# Side-chain changes in a minibinder against an archaeal OsmC-like protein

The starting design was a 94-residue minibinder that laid its first and fourth helices against a mostly helical patch of its target, an OsmC-like protein from Archaea.

Target sequence: MKVSFKFDPDTGFISDDEKSPVSIKNSIINNDSHHSPTELLMLAMGSCTSDDVLNILKKMRQNVKNYRCEIEGEKRDEHPRILRYAVIHYIFEGDIDPESARKAIELSLEKYCSVSIMAKRGGVDVSYYYTINNIDYH

Starting binder sequence: QNDGFLHILLLLSDGEDDQVQAALDEMERPKDREFAEFLTREFLAFREALGGNVPEDLSNEAVAASIKAADAYERGEDVAAVKAELQRQLRALQ

Predicted starting complex, target first:
């Protein structure tokens, strides 16, 4: 696979491959409406595991009506300023057994989600919790 | 252990049969591996009975039934009864 981006003097970093464009925050333009590289990594992590989880839950005959995901993390103060931690918050609405959701999440984070596994091996403390119909599960 | 049965069933559901043996080999307890082999044989037999081309909804029903059997096995229910019930459920889908 190949991805590419360019520096545009008006927008900063912008992807220029044949896919939907992605704007990336950089220090020269410093546009706060763009995601930083670390924030894009967090989105990649959350979306990677979310795709696994939603597919697994579908196969387990769980009815997910709505879904969103929040990822919270903080960088180290010293170089390399990698994420110290990332907390992945899976948010479901639907007819979902909480134990089925836990199994799907843990299988994704341990075997399937390459992005979160790479982050864990790189020293990021990756943890999670999930919400089903406004009830939290840890 | 809990994710080993689910992992194997997901491989079978996706038609990734060539990866099932490696997943079986990762299971530490021989009796768990034997039960996973039973789940594998039953899913393959179910798939063959339907001509090898199982609609997604039927495949998902077979996966759900097999997960229920794995949960019963892990709770320590009688293995012969668990196997017989899964076989009955899979036949009912055919």
């Amino acid at each position: 696979m190949k991805v590419s981006f360019k520096f545009d003097p008006d927008t900063g970093f912008i992807s220029d491959d044949e896919k939907s464009p992605v704007s990336i925050k950089n220090s020269i333009i410093n546009n706060d409406s763009h995601h930083s590289p670390t924030e894009l990594l967090m989105l990649a992590m959350g979306s990677c595991t979310s795709d696994d989880v939603l597919n697994i839950l579908k196969k387990m005959r769980q009815n997910v009506k709505n879904y969103r995901c929040e990822i919270e993390g903080e960088k180290r103060d010293e170089h390399p300023r990698i994420l110290r931690y990332a907390v992945i918050h899976y948010i479901f609405e639907g007819d979902i057994d909480p134990e089925s959701a836990r199994k799907a999440i843990e299988l994704s984070l341990e075997k399937y989600c390459s992005v979160s596994i790479m982050a864990k091996r790189g020293g990021v403390d990756v943890s999670y919790y999930y919400t089903i119909n406004n009830i939290d599960y840890h | 252990q809990n994710d080993g049965f689910l992992h194997i069933l997901l491989l079978l559901s996706d038609g990734e049969d060539d990866q099932v043996q490696a997943a079986l080999d990762e299971m530490e307890r021989p009796k768990d591996r034997e039960f996973a082999e039973f789940l594998t044989r039953e899913f393959l037999a179910f798939r063959e009975a339907l001509g090898g081309n199982v609609p997604e909804d039927l495949s998902n029903e077979a996966v759900a039934a097999s997960i229920k059997a794995a949960d019963a096995y892990e709770r320590g229910e009688d293995v012969a009864a668990v196997k017989a019930e899964l076989q009955r459920q899979l036949r009912a889908l055919q």

On binder helix 1, Leu6 rested against target Met60, Lys103 and Leu107, and Leu10 against target Ile56 and Lys59. Binder His7 lay against target Leu107, Lys111 and Tyr112, hydrogen bonding to the tyrosine. From helix 4, Ile67 met target Met60 and Asn60 met target Arg61.

Around this core, binder Asp14, Glu26, Glu56, Glu61 and Asp71 formed salt bridges with target Lys59, Lys111, Lys58, Arg61 and Lys103, respectively. Binder Asp3 sat near a like charge, target Glu110.

All structures and effects on binding described here were computed, and none was measured. Each variant was made from the running best, initially the starting design, and compared with it.

## The core around target Ile56, Lys59 and Met60

Due to Val63Gln, the predicted interaction was undermined. Binder Val63, on helix 4, had only grazed target Lys59, and the variant could not be placed reliably on the target. A polar amide may be a poor fit beside the nonpolar core, although so slight an original contact explains little. The change was dropped.

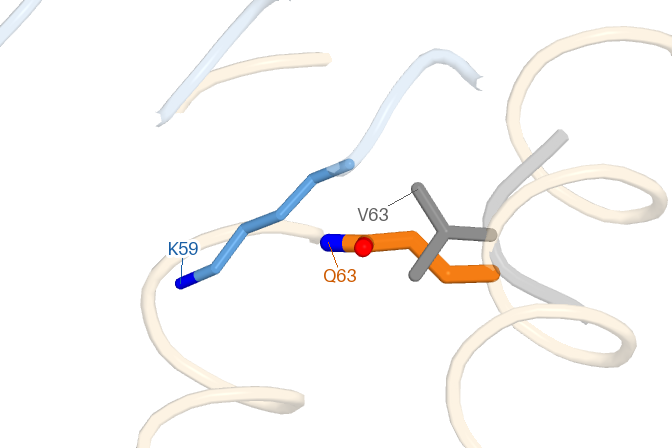
Val63Gln beside target Lys59, with the old side chain in gray, the new one in orange and the target in blue. Only one of the repeated predictions is pictured each time, with dashes for its possible hydrogen bonds; the text follows the consensus of the predictions, so the two can differ.

What Leu6Lys/Glu26Tyr did to predicted binding was weaken it greatly. Binder Leu6 had nestled among target Met60, Lys103 and Leu107, while Glu26, on helix 2, had paired with target Lys111. No dependable arrangement emerged for the variant. Putting a charge in the core and removing a salt bridge could each be costly, but their shares could not be separated. The starting design remained the running best.

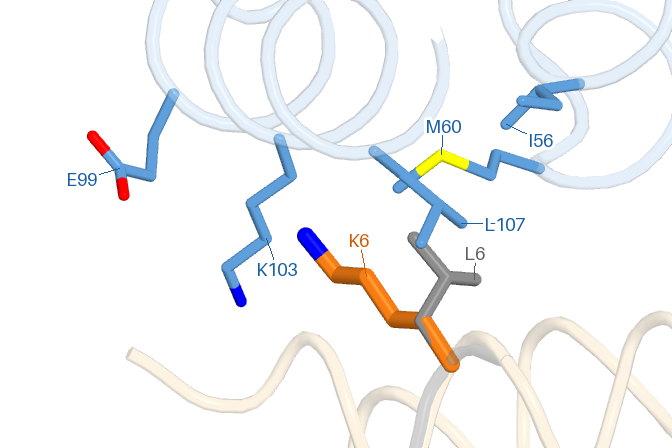
Leu6Lys, laid onto the earlier design's pose, among target Ile56, Met60, Lys103 and Leu107.

The computed binding call for Leu10Trp/Asp57Tyr against the target was a loss. Binder Leu10 had leaned on target Ile56 and Lys59, whereas Asp57, on helix 4, had scarcely reached target Arg61. The variant's position was uncertain, leaving its contacts unknown. Tryptophan may have been too bulky for the leucine's space, though losing an acid near the arginine could also have mattered. Neither change was kept.

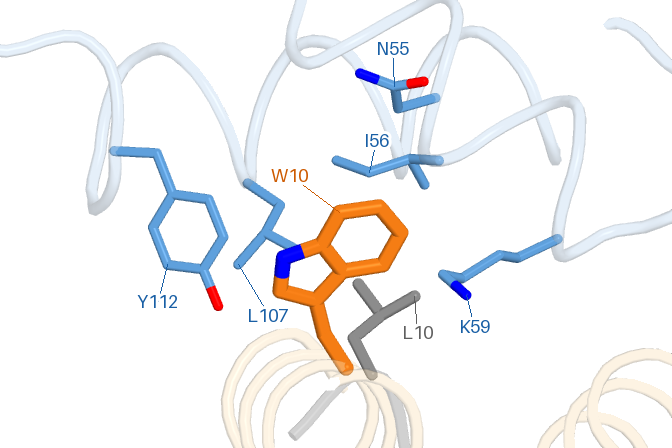
Leu10Trp with target Ile56, Lys59, Leu107 and Tyr112.

In the Leu6Trp/Asp71Tyr variant, the modelled interaction with the target was severely weakened. The changes replaced the binder's core leucine and the helix 4 acid that had paired with target Lys103, and the complex had no trustworthy geometry. A large ring might crowd target Met60 and Leu107, and tyrosine cannot supply the lost charge. As before, the effect of replacing Leu6 was not isolated. The starting design stayed in place.

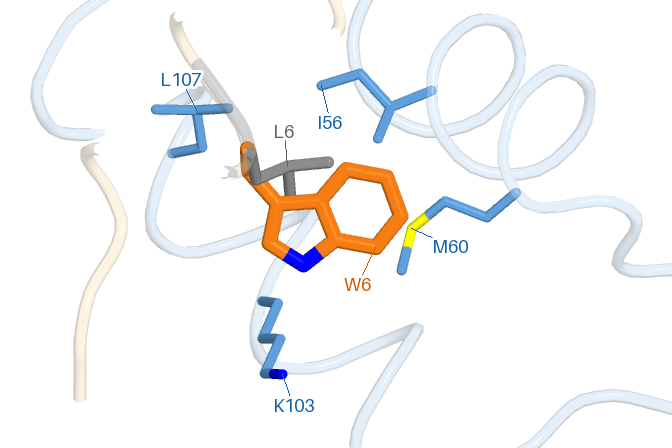
Leu6Trp, superimposed on the earlier design's pose, with target Ile56, Met60, Lys103 and Leu107.

## Helix 4 opposite target Lys103 and Arg61

Due to Ile67Asp, the predicted interaction was strongly reinforced. Binder Ile67 had made a nonpolar contact with target Met60, and the aspartate instead formed a salt bridge with target Lys103. Lying one helical turn from binder Asp71, this position apparently belonged to the charged rim, where a small polar side chain fitted better than a branched hydrophobic one. The variant became the running best.

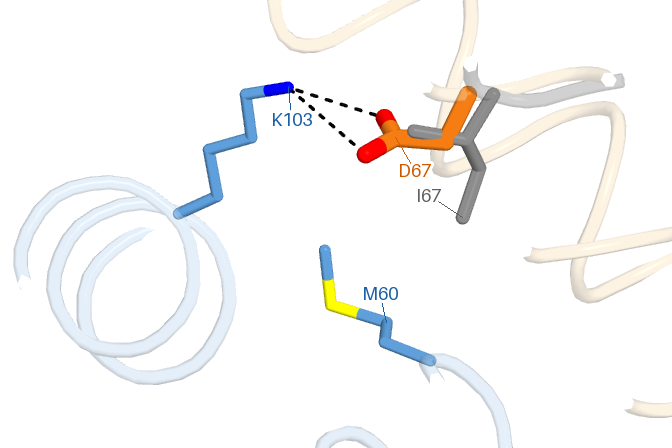
Ile67Asp with target Met60 and Lys103.

What Glu61Asp did to modelled binding was strengthen it. In the running best, binder Glu61 lay against target Arg61 without the salt bridge seen at the start. Aspartate formed that bridge, and binder Asp57 gained a backbone hydrogen bond to the same arginine. Being one methylene shorter may have let the acid hold this loop residue in a better position. The change was carried forward with Ile67Asp.

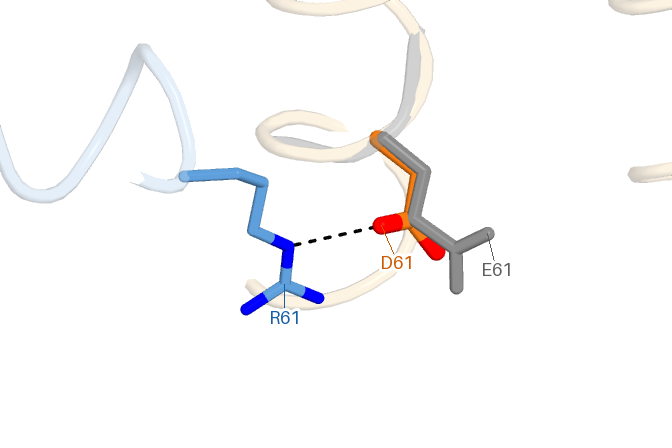
Binder Glu61Asp beside target Arg61.

## The rim at target Lys58, Lys59, Arg61 and Lys111

The predicted binding call for Ser13Glu was a large loss. Binder Ser13, on helix 1, had only brushed target Lys59, while glutamate lay along that lysine and formed a salt bridge with it. These contacts do not explain the result. Repulsion from neighboring binder Asp14 was one possibility, but in any case an added salt bridge did not guarantee a better design. Serine was retained.

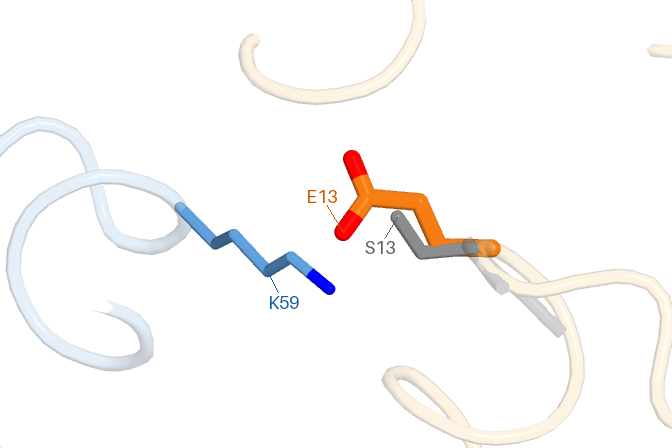
Ser13Glu next to target Lys59.

In the Glu26Asp/Glu56Ile variant, the computed interaction with the target was weakened. Binder Glu26 and Glu56 had paired with target Lys111 and Lys58, respectively, and neither replacement kept a stable contact. Aspartate preserved the charge but probably lacked the reach, while isoleucine had no charge to offer. Either loss could have been responsible, and both glutamates stayed.

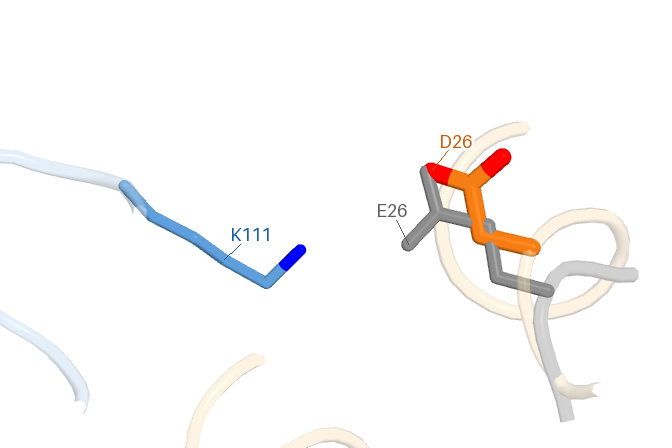
Glu26Asp with target Lys111.

With Ala64Tyr, the predicted interaction was essentially undisturbed. Binder Ala64, on helix 4, had touched both target Met60 and Arg61, whereas tyrosine touched only the arginine. An aromatic ring can lie favorably against arginine, which may have offset the lost methionine contact. The extra bulk brought no clear advantage, and the running best kept alanine.

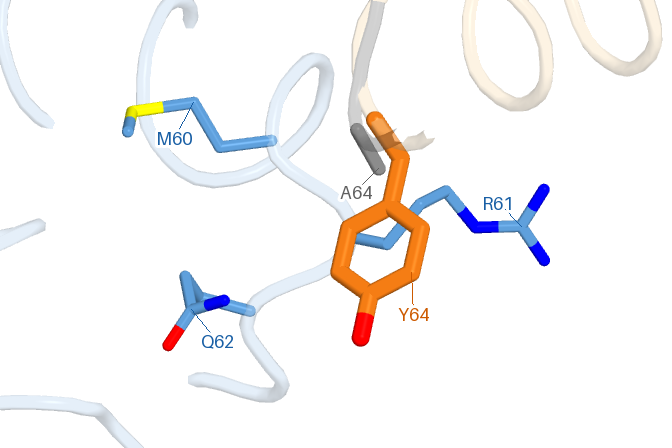
Ala64Tyr near target Met60, Arg61 and Gln62.

What Glu56Pro did to expected binding was weaken it. The salt bridge from binder Glu56 to target Lys58 disappeared, and proline made no lasting contact in its place. Farther away, binder Asp3 lost its contact with target Leu107. The result suggested that the charge pair was useful, although proline also restricts the backbone and may have disturbed helix 4. The change was discarded.

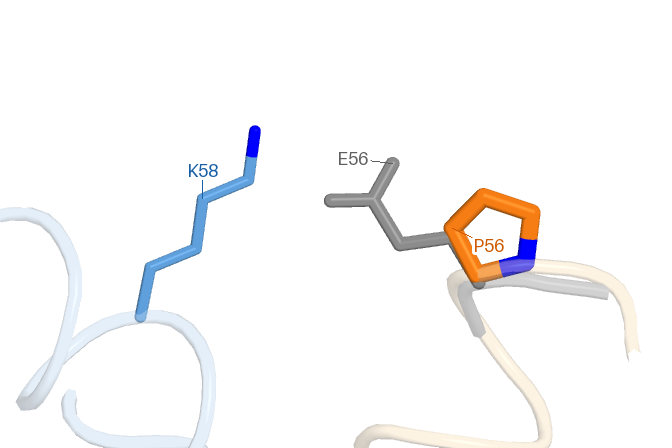
Glu56Pro with target Lys58.

## The edges of the core along helices 1 and 4

The modelled binding call for Asp3Asn/Val63Phe was a gain. In the running best, binder Asp3 had touched target Leu107 while sitting near the like charge of target Glu106. Asparagine kept the leucine contact, removed the charge and hydrogen bonded to target Glu110. Binder Phe63 settled against target Lys59 and Met60, where valine had hardly reached the lysine.

Elsewhere, binder Leu6 gained contact with target Ile56, and binder Ser13 now met target Lys59 and hydrogen bonded to it. Relief of repulsion and fuller nonpolar packing were both plausible causes, and neither change was tested alone. Both entered the running best.

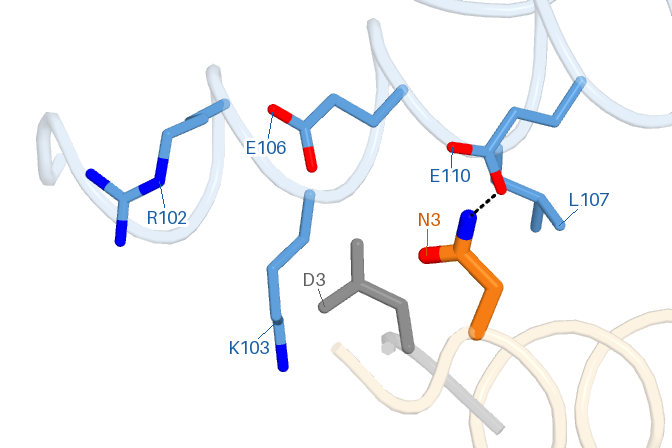
Asp3Asn with target Lys103, Glu106, Leu107 and Glu110.

In the Leu10Val variant, the predicted interaction with the target was roughly preserved. Binder Leu10 had by now been touching target Ile56, Lys59 and Tyr112, and the shorter valine reached only the tyrosine. The contacts do not show why this cost so little, but a smaller aliphatic side chain seemed sufficient here. The running best kept leucine.

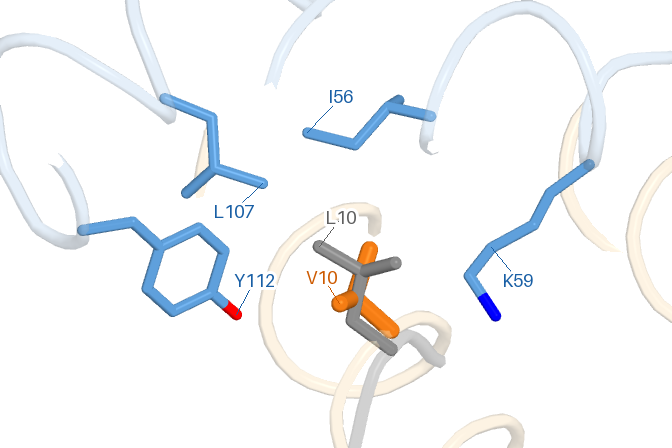
Leu10Val among target Ile56, Lys59, Leu107 and Tyr112.

## Polar contacts around the perimeter

With Asp57Asn, the computed interaction was largely undisturbed. Binder Asp57 had held target Arg61 through a backbone hydrogen bond and a salt bridge, and asparagine kept only the hydrogen bond. The charge may have been dispensable because binder Asp61 offered the arginine another acidic partner. The change was not adopted.

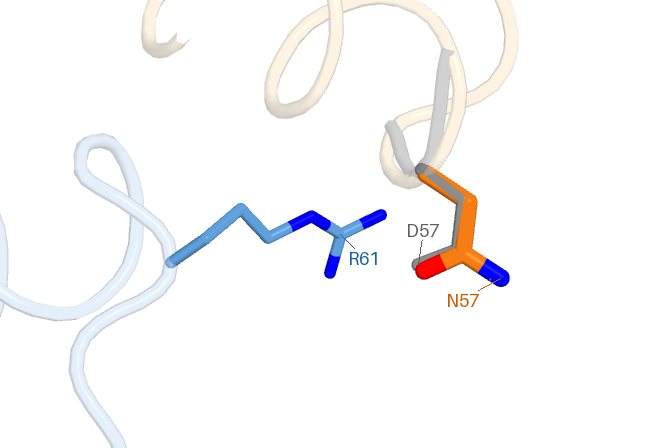
Asp57Asn beside target Arg61.

What Leu11Asp/Glu56Trp did to predicted binding was weaken it sharply. On binder helix 1, Leu11 had made only glancing contact with target Tyr112. Aspartate hydrogen bonded to that tyrosine, but binder His7 lost its own bond to it. Binder Trp56 lay against target Lys58 without replacing the glutamate's salt bridge.

The hydrogen bond from binder Asn3 to target Glu110 also vanished, as did the contact of binder Asn60 with target Arg61. The new contacts appeared to come at the expense of a better existing network, and neither change was kept.

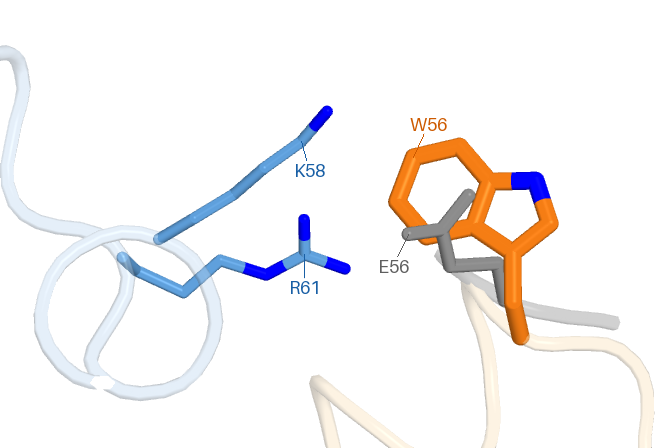
Glu56Trp with target Lys58 and Arg61.

The computed binding call for Glu26Arg/Asn60Tyr was a heavy loss. Reversing the charge of binder Glu26 removed its salt bridge with target Lys111, and the arginine found no stable partner. Binder Tyr60 kept the asparagine's contacts with target Lys59 and Arg61 and extended to target Lys58. However, binder Glu56 lost its bridge to that lysine, and binder Leu10 lost contact with target Lys59. Charge repulsion and crowding by the ring may both have contributed. The running best was unchanged.

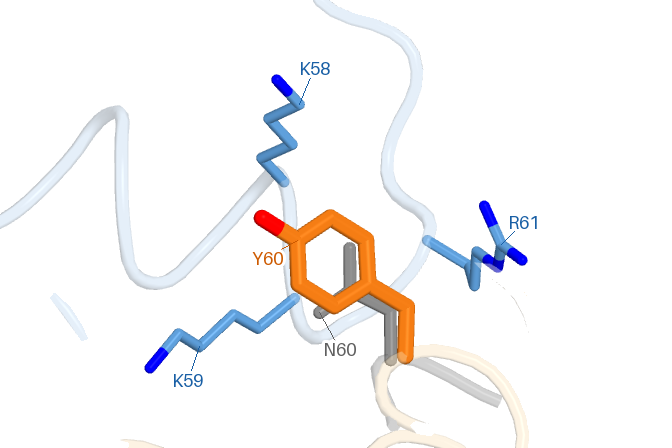
Asn60Tyr with target Lys58, Lys59 and Arg61.

In the Leu10Val/Asp67Ser variant, the modelled interaction with the target was approximately preserved. Binder Val10 again kept target Tyr112 while giving up Ile56 and Lys59. Binder Ser67 lost the salt bridge to target Lys103 and only skimmed target Met60, but binder Glu74 took up a bridge to that lysine. This may have compensated, or part of the earlier benefit of Ile67Asp may have come simply from removing isoleucine. The variant was not carried forward.

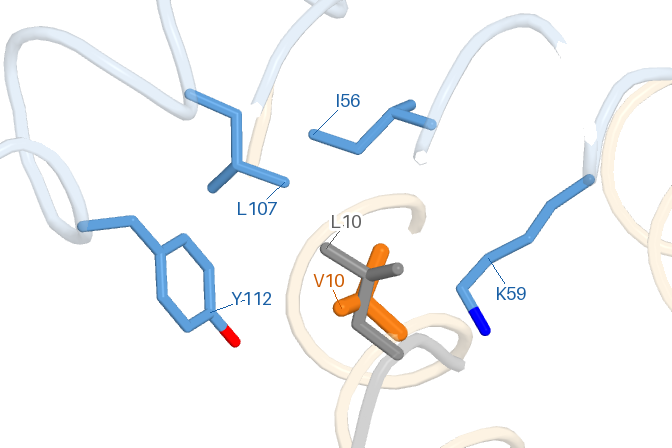
Leu10Val, from the Leu10Val/Asp67Ser variant, with target Ile56, Lys59, Leu107 and Tyr112.

## The whole interface

The best design overall carried Asp3Asn/Glu61Asp/Val63Phe/Ile67Asp. It was predicted to bind far better than the starting design, and its interface was modelled with confidence.

Final binder sequence: QNNGFLHILLLLSDGEDDQVQAALDEMERPKDREFAEFLTREFLAFREALGGNVPEDLSNDAFAASDKAADAYERGEDVAAVKAELQRQLRALQ

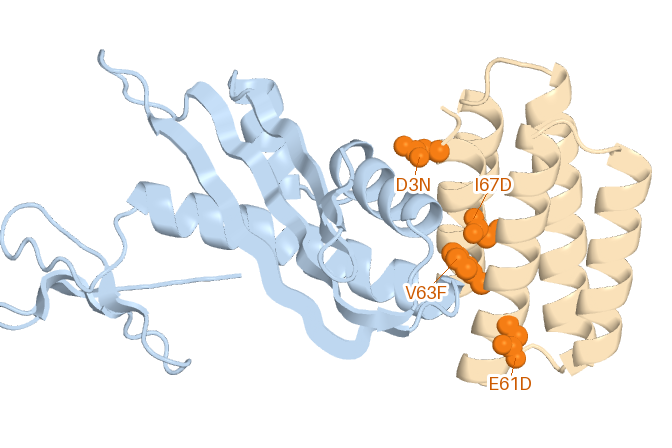
The final complex, with the target in pale blue, the binder in pale orange and the side chains that differ from the start as orange spheres.

The predictions favored a compact core against target Ile56, Met60, Leu107 and Tyr112. The binder supplied it with leucine at position 6, a hydrogen-bonding histidine at 7 (never varied) and an aliphatic side chain at 10, where leucine and valine both served. At the core's edges, neutral Asn3 near the target's glutamates and aromatic Phe63 over target Lys59 and Met60 were favored as a pair.

Around the core, the predictions favored binder acids matched in reach to the target's basic residues: Glu26 for Lys111, Glu56 for Lys58, Asp61 for Arg61, and Asp67 with Asp71 for Lys103. Binder Asp14 paired with target Lys59 but was not tested. The binder tolerated asparagine at 57, tyrosine at 64 and, with another acid reaching the lysine, serine at 67.

The single changes argued against glutamate at binder position 13, proline at 56, glutamine at 63 and isoleucine at 67. Paired changes argued, less specifically, against charge or bulk at 6, tryptophan at 10, aspartate at 11, tyrosine at 57, 60 or 71, and replacing the glutamates at 26 and 56. Overall, the predictions favored keeping the core and its surrounding charge pairs intact over simply adding contacts.